Reading a Minibinder Interface on a Clostridium DUF6547 Family Protein

The target is a DUF6547 family protein from Clostridium, and the binder is a 63-residue minibinder. The starting design is the first "current lead", and each variant is built from whichever design leads at that point.

Target sequence: MEKGLLYYKEFIDKLVDMSKSCTDANNIKNGSYPKVAVYQNMNAILEKLSQEERQVLSDSIQSCYSSAVFDVLSYLEWLSCCRNMQISIDGEILSSSTFEGFSDDFIGRSNDWEWPK

Starting binder sequence: SEAKRRAWAAYRRIRRALRAREGLEIVRESLEYLRAHDPFLYAFAVHVIQRDPERYRQYLDLI

Structure prediction before any mutation:
Amino acid sequence: MEKGLLYYKEFIDKLVDMSKSCTDANNIKNGSYPKVAVYQNMNAILEKLSQEERQVLSDSIQSCYSSAVFDVLSYLEWLSCCRNMQISIDGEILSSSTFEGFSDDFIGRSNDWEWPK
Amino acid sequence: SEAKRRAWAAYRRIRRALRAREGLEIVRESLEYLRAHDPFLYAFAVHVIQRDPERYRQYLDLI
């Protein structure tokens, strides 16, 4: 496997890992942010919610977090395609045209799509 | 799984059609499939359409 292709797959897969780790979603699901003044109003709101309601809100926040990554990748994809922006890792250029593009490869990998062999 | 492969294929058909701004019936059928079988991919297809409603106006009634 060429280094550029390997680095592309790692780039997308690392972003998937990062996107799945939304601390706000975790705090909401678990029922509290840290017990300090800056979070007192949010913690008061969370105390009023059932576990089921916190899970629904947590899922929504997680989705919003993943959407932000998707939108950034969509913009980088446009820059690469239409403005000749290049992203390189250790001298290897990452091509947005390798598979479905940055944003859709991110979504596919987020949803258990396997890299082609 | 077969269901995941069909969902991914449906999502890709939507994305190709949206990029070309064609294939209204393809998008309709594919969104119906995703709505029933893959809420994750459905949500992102909806996100793409809703993020640029002027560009994707012909598809708004399909969501």

Every verdict on binding below comes from a predicted score for the interface, and the structures are modelled too; nothing here has been measured.

1. Two binder positions change together: R15 on helix 1 becomes F, and L41 on helix 3 becomes V. Would the R15F, L41V variant hurt the binder's grip on the target?

Result: Yes, it is predicted to weaken binding by a large margin, so the starting design remains the current lead. In that design, R15 packs against the target's D104 and forms a salt bridge with it, while L41 packs on the target's N111. With both substitutions in place, the model no longer settles on a trustworthy placement of the binder, so there are no new contacts to compare. A likely factor is that F cannot replace the positive charge that R15 offers to D104. The trial doesn't separate that loss from the trimming of L41.

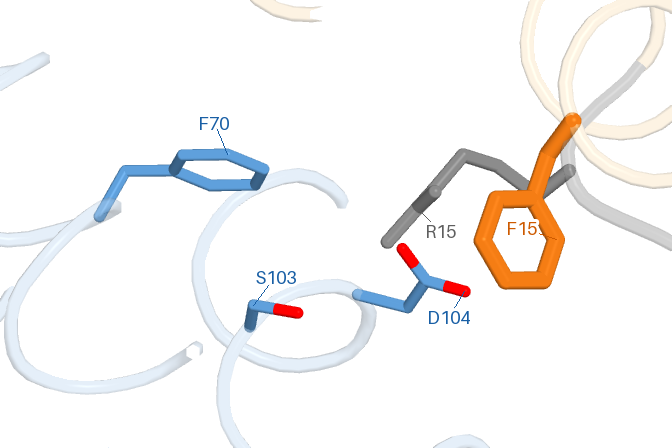
Close-up of R15F, with the old side chain in gray, the new one in orange and the target's F70, S103 and D104 in blue. The close-ups each come from a single predicted structure, whose polar contacts are dashed; the text follows the consensus of the predictions, so the two can differ.

2. Now three substitutions come at once: W8N and R12H on helix 1, and H47R on helix 3. Does the W8N, R12H, H47R variant improve binding, or is it a liability?

Result: It improves predicted binding, and it becomes the current lead. W8 packs on the target's D104, G108 and W113; N8 keeps contact with W113 and adds a side-chain H-bond to the backbone of N111. R12 has a salt bridge with the target's E100, whereas H12 packs on E100 and W113. H47 packs on F70 and H-bonds to D71, whereas R47 H-bonds to S63 and packs on S67. Elsewhere, the binder's R5 and R16 gain salt bridges with the target's E114 and E100. Those extra charge pairs may contribute, but the three substitutions arrive together and none can claim the gain alone.

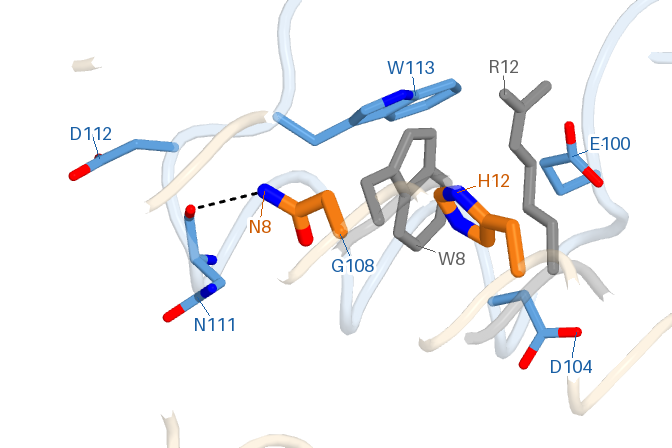
Close-up of W8N and R12H, with the target's E100, D104, G108, N111, D112 and W113.

3. A single substitution on helix 3 is next: R51 becomes H. I'd welcome your opinion on whether R51H pushes the affinity of the binder up or down.

Result: Down, according to the prediction, and the current lead stays in place. R51 forms a salt bridge with the target's D71, but H51 hardly reaches that residue. The binder's R5 also loses its salt bridge with E114. The probable reason is charge: H is shorter than R and mostly neutral at ordinary pH, so it is a poor partner for an acid like D71.

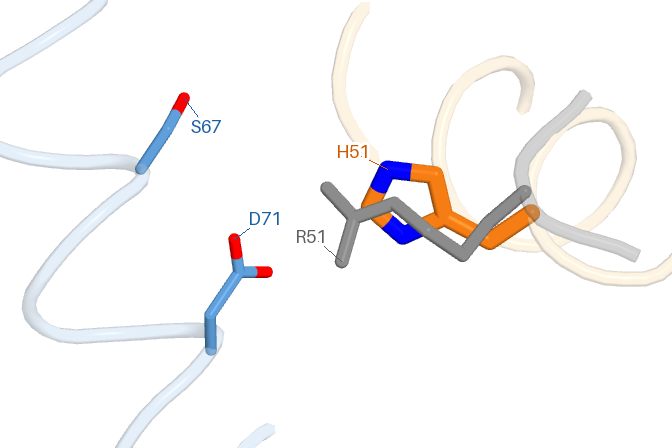
Close-up of R51H, with the target's S67 and D71.

4. Back on helix 1, Y11 becomes L and R19 becomes Y. Could you be kind and say whether after Y11L and R19Y the binder attaches to the target better than before?

Result: No, it is predicted to attach far less well, and the current lead is unchanged. Y11 H-bonds to the target's D104 and packs on D104 and I107. R19 forms salt bridges with E77 and D104 and reaches the backbone of E100 with an H-bond. The variant has no dependable modelled placement, so its contacts can't be read. One inference is that the pair gives up too much polar and charged contact with an acidic stretch of the target, though this trial can't say which substitution matters more.

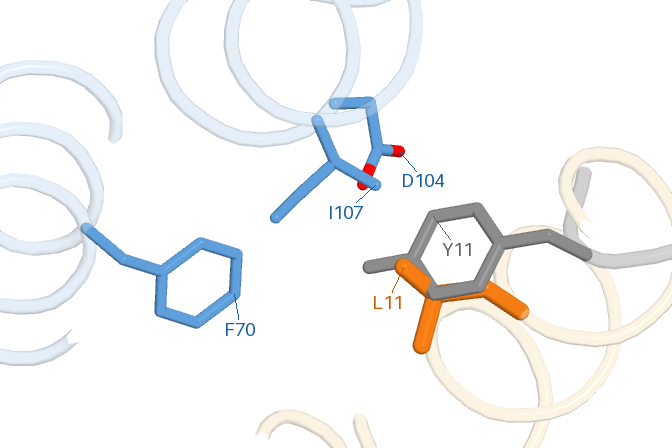
Close-up of Y11L, with the target's F70, D104 and I107.

5. R35 sits on helix 2, and here it becomes E, a full reversal of charge. Predict the consequence of R35E for target engagement.

Result: Probably no real change in engagement, so the current lead carries on as it was. Neither R35 nor E35 has a steady contact with the target. That absence is the likely reason that even a reversed charge matters so little here.

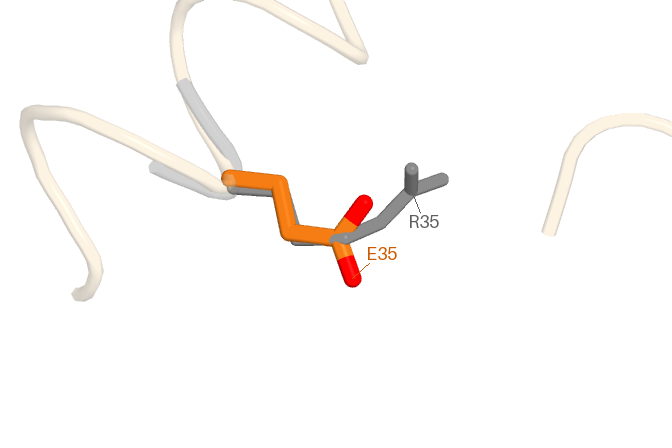
Close-up of R35E, where no target residue is close enough to be drawn.

6. D38 lies in the loop just before helix 3, and it becomes S. Would the D38S variant hurt the binder's grip on the target?

Result: No, it is predicted to improve it, and this variant becomes the current lead. D38 H-bonds to the target's N111, while S38 has only marginal contact there. Other binder residues make up the difference: N8 now H-bonds to the side chain of N111 as well as its backbone, and H12 gains an H-bond to the backbone of D104. R5 loses its salt bridge with E114. A plausible reason for the gain is that S removes a negative charge from beside a target surface that is itself rich in acids.

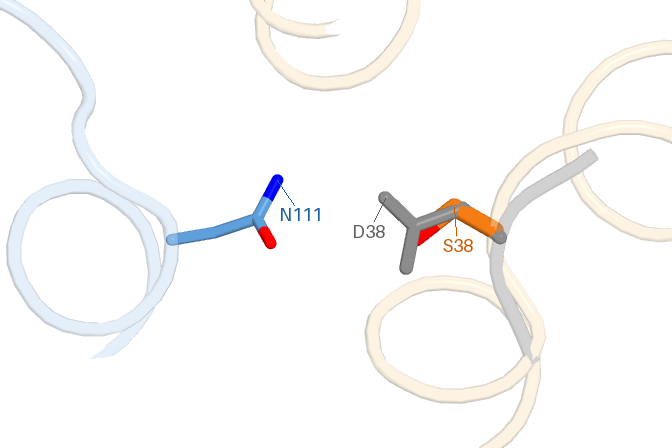
Close-up of D38S, with the target's N111.

7. Position 47 on helix 3 is revisited, with R47 becoming M. Does R47M improve binding, or is it a liability?

Result: Neither; it's predicted to be neutral, and the current lead is kept. R47 H-bonds to the target's S63 and packs on S67, whereas M47 packs on F70 instead. It seems that a greasy contact with an aromatic ring roughly makes up for the polar one that is lost.

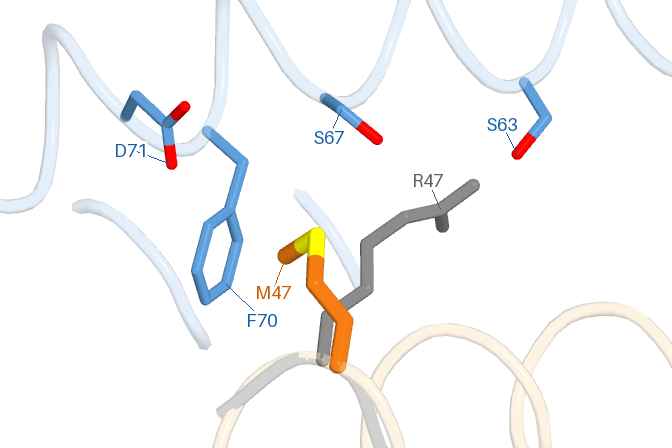
Close-up of R47M, with the target's S63, S67, F70 and D71.

8. Three substitutions are combined: N8F and H12R on helix 1, and L62F on helix 4. I'd welcome your opinion on whether the N8F, H12R, L62F variant pushes the affinity of the binder up or down.

Result: Down, and by a lot in the prediction, so the current lead stands. N8 has its two H-bonds to N111 and packs on W113; F8 packs on G108 and W113 but has no H-bond. H12 gives up its contacts with W113 and the backbone of D104, and R12 returns to a salt bridge with E100. R19 loses its own salt bridge with E100. Position 62 has no steady target contact either way. F cannot H-bond through its side chain, which may be part of the cost, but the trial doesn't divide the blame.

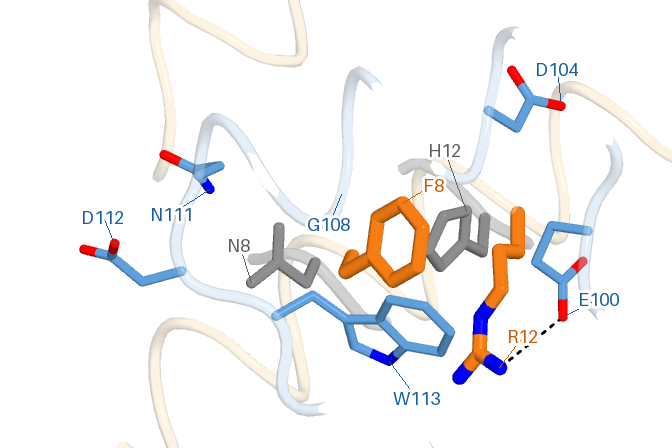
Close-up of N8F and H12R, with the target's E100, D104, G108, N111, D112 and W113.

9. H12 and R19 on helix 1 both become L, and S38 in the loop goes back to D. Could you be kind and say whether after H12L, R19L and S38D the binder attaches to the target better than before?

Result: No, it is predicted to attach much less well, and the current lead remains. H12 packs on E100 and W113 and H-bonds to the backbone of D104; L12 keeps only the packing on E100. R19 has salt bridges with E100 and D104, and L19 has no steady contact at all. D38 does recover its H-bond to N111, but this doesn't rescue the variant. Losing a positive charge opposite two acids is a likely contributor, though three substitutions are mixed here.

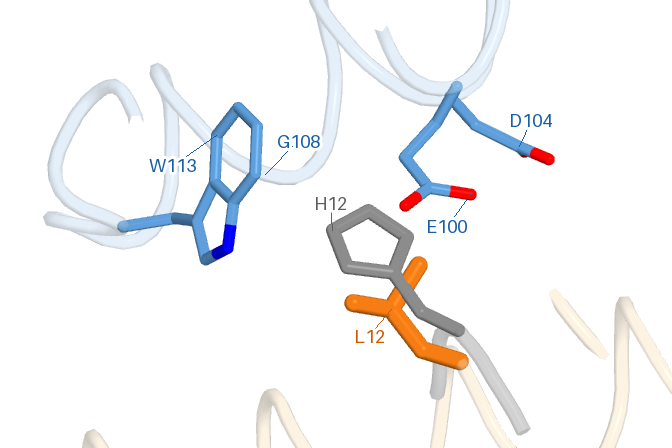
Close-up of H12L, with the target's E100, D104, G108 and W113.

10. F44 on helix 3 becomes Y, which amounts to adding one hydroxyl group. Predict the consequence of F44Y for target engagement.

Result: Probably no change in engagement, and the current lead is retained. F44 packs on the target's S66, S67, F70 and I107. Y44 keeps S67, F70 and I107, lets go of S66, and adds an H-bond to the backbone of S67. The aromatic ring is preserved, which probably explains why so little shifts.

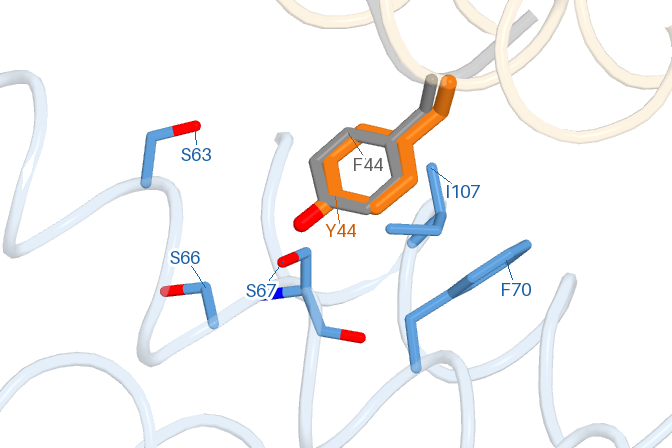
Close-up of F44Y, with the target's S63, S66, S67, F70 and I107.

11. N8W and Y11R on helix 1 are joined by F40A at the start of helix 3. Would the N8W, Y11R, F40A variant hurt the binder's grip on the target?

Result: Yes, it is predicted to weaken binding severely, so the current lead holds. Before the change, N8 H-bonds to N111 and packs on W113, Y11 H-bonds to D104 and packs on D104 and I107, and F40 packs on I107, S110 and N111. Afterwards the model can't place the binder with any confidence. F40A strips away most of a large side chain, which may be one cause among the three.

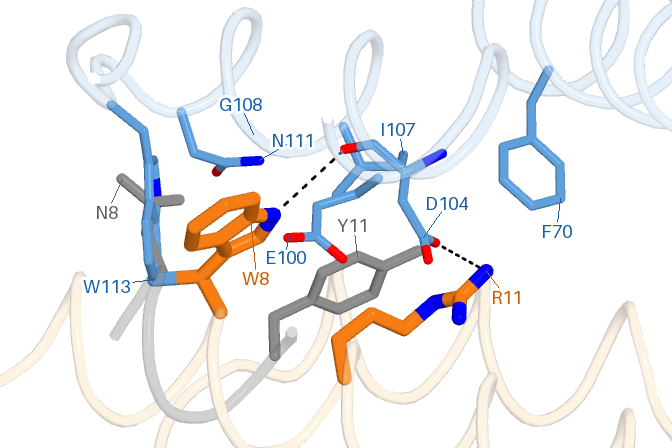
Close-up of N8W and Y11R, with the target's F70, E100, D104, I107, G108, N111 and W113.

12. Y11 on helix 1 becomes Q, and R47 on helix 3 becomes W. Does the Y11Q, R47W variant improve binding, or is it a liability?

Result: It's a serious liability in the prediction, and the current lead is untouched. Y11 gives an H-bond to D104 plus packing on D104 and I107; R47 H-bonds to S63 and packs on S67. Again the variant yields no reliable placement. Q is polar but lacks an aromatic ring, so lost packing at position 11 is a reasonable suspicion, not a proven cause, since W47 arrives at the same time.

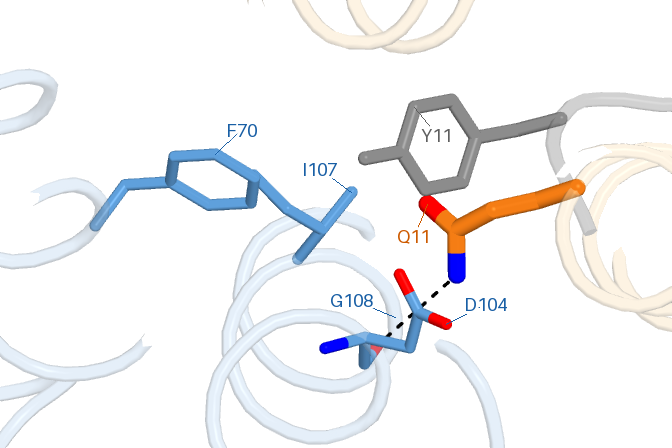
Close-up of Y11Q, with the target's F70, D104, I107 and G108.

13. This time R19 on helix 1 becomes Y with nothing else altered. I'd welcome your opinion on whether R19Y pushes the affinity of the binder up or down.

Result: Down, and the predicted drop is large, so the current lead stays. R19 has salt bridges with the target's E100 and D104, while Y19 has no steady contact with the target. The natural inference is that this spot needs a positive charge, which Y doesn't carry. Because the substitution stands alone, it also suggests that R19Y could account for much of the harm seen when it was paired with Y11L.

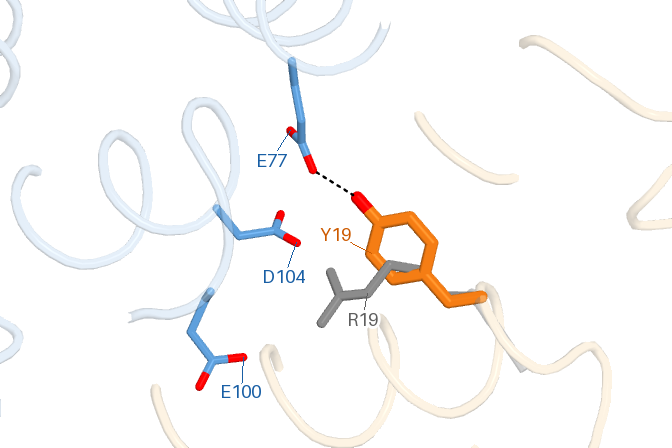
Close-up of R19Y, with the target's E77, E100 and D104.

14. Two small residues change: A10 on helix 1 becomes V, and P39 at the start of helix 3 becomes A. Could you be kind and say whether after A10V and P39A the binder attaches to the target better than before?

Result: Yes, it is predicted to attach better, and this variant becomes the current lead. Neither position has a steady target contact before or after. The only contact gained is H12 packing on the target's D104, which is too little to explain the result. The two substitutions can't be told apart here.

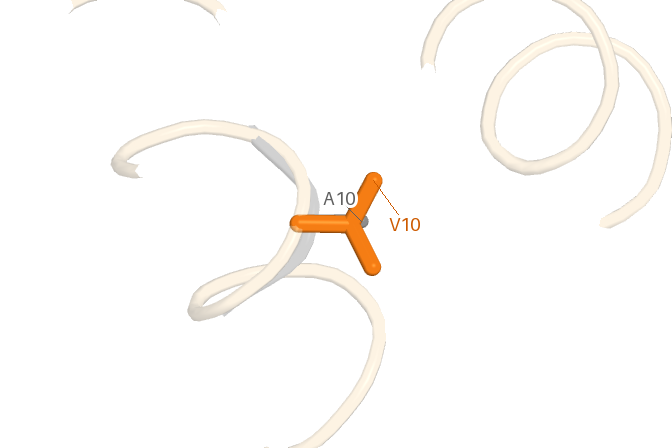
Close-up of A10V, where no target residue is close enough to be drawn.

15. R15 on helix 1 becomes K, keeping its charge, and F44 on helix 3 becomes Y once more. Predict the consequence of R15K and F44Y for target engagement.

Result: Probably weaker engagement, so the current lead is kept. K15 still packs on D104 and still forms the salt bridge. Y44 gives up S66 but gains H-bonds to S67, and R47 moves from S67 to F70 and a salt bridge with D71. On paper little is lost, so the contacts don't explain the decline. F44Y alone was about neutral in an earlier lead, which casts some suspicion on R15K without proving it.

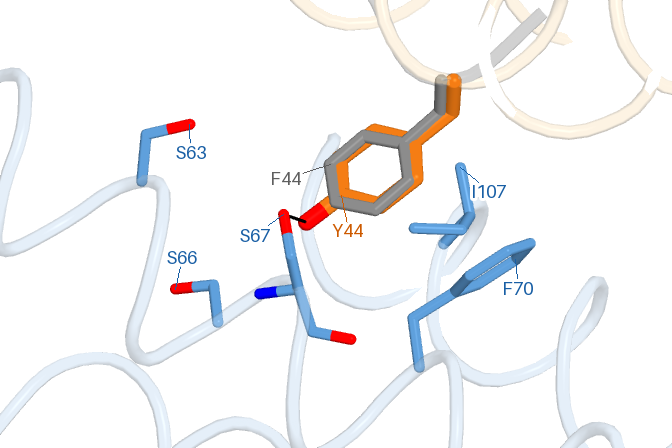
Close-up of F44Y, with the target's S63, S66, S67, F70 and I107.

16. N8 on helix 1 becomes H, on its own. Would the N8H variant hurt the binder's grip on the target?

Result: Yes, it is predicted to weaken binding greatly, and the current lead stays. H8 keeps both H-bonds to N111 and the packing on W113, and even adds packing on G108 and N111. The losses are at its neighbors: H12 no longer touches D104, and L41 no longer packs on N111. Perhaps the bulkier ring disturbs the contacts around it.

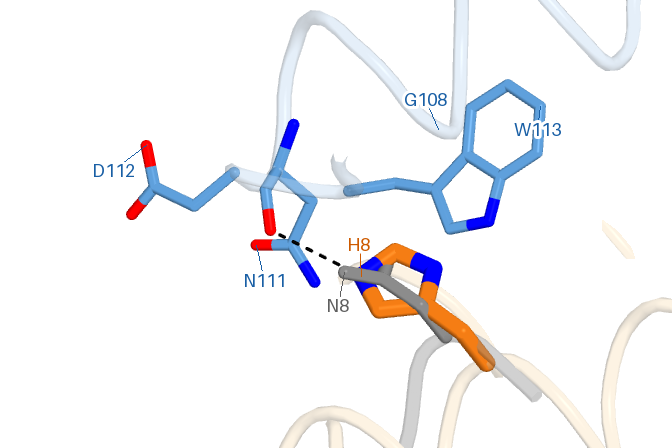
Close-up of N8H, with the target's G108, N111, D112 and W113.

17. N8 on helix 1 becomes W, and R47 on helix 3 becomes H, which restores the starting residues at both positions. Does the N8W, R47H variant improve binding, or is it a liability?

Result: It's a marked liability in the prediction, and the current lead is not replaced. N8 brings its H-bonds to N111 and its packing on W113, and R47 packs on S67. The variant has no placement firm enough to read. W is far larger than N and may not fit among the neighbors now present, but R47H changes too, so the cause stays open.

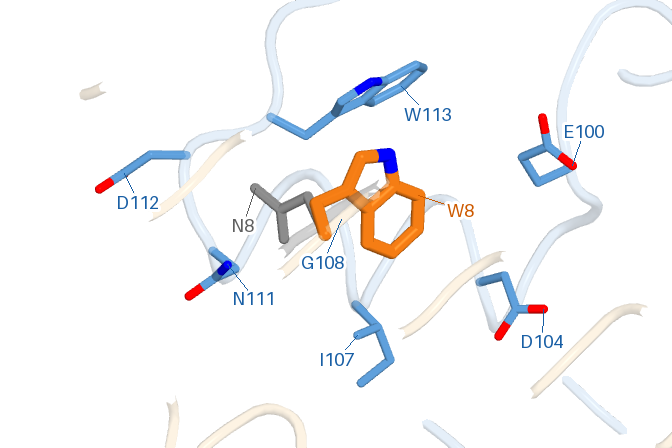
Close-up of N8W, with the target's E100, D104, I107, G108, N111, D112 and W113.

The best design overall is therefore the lead set by A10V and P39A, which also carries W8N, R12H, H47R and D38S. It is predicted to bind far better than the starting design.

Final binder sequence: SEAKRRANAVYHRIRRALRAREGLEIVRESLEYLRAHSAFLYAFAVRVIQRDPERYRQYLDLI

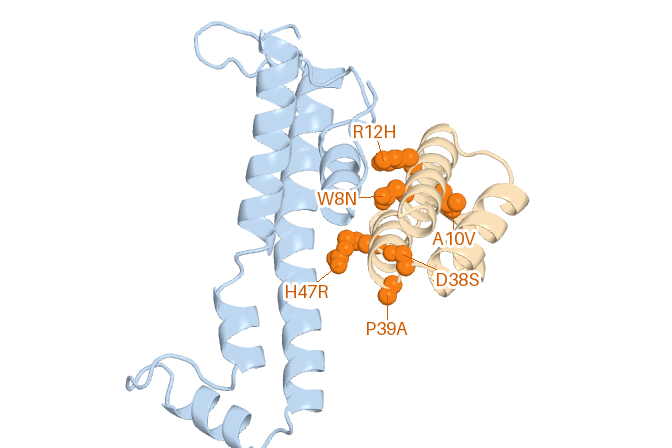
The whole final complex, with the target in pale blue, the binder in pale orange and the side chains that differ from the start as orange spheres.

What does this target want from a binder? The predictions favor positive charge facing its acids. R19 is the clearest case, since R19Y alone costs a great deal; R51, opposite D71, is worth keeping over H. R15 also looks worth keeping, although both of its replacements were tested alongside other changes.

Position 8 favors N, a compact polar residue that H-bonds to N111 and rests on W113. H is much worse there by itself, and F and W appear only in combinations that fail. Y11 seems to need both its ring and its polar group, as L, R and Q all sit in much weaker variants, though never alone. H12 belongs to the best design, but its own share is unproven.

On helix 3, position 44 wants an aromatic ring to pack around F70 and I107, and F and Y serve about equally when swapped alone. F40 offers similar bulk near I107 and N111, with only a combined trial to support it. Position 47 accepts R or M. In the loop, S38 is favored over D38.

What should be avoided is removing positive charge opposite E100, D104 or D71, crowding position 8, and adding negative charge at position 38. Residues away from the target still deserve a look: R35E changes little, yet A10V and P39A together help for reasons the contacts don't show.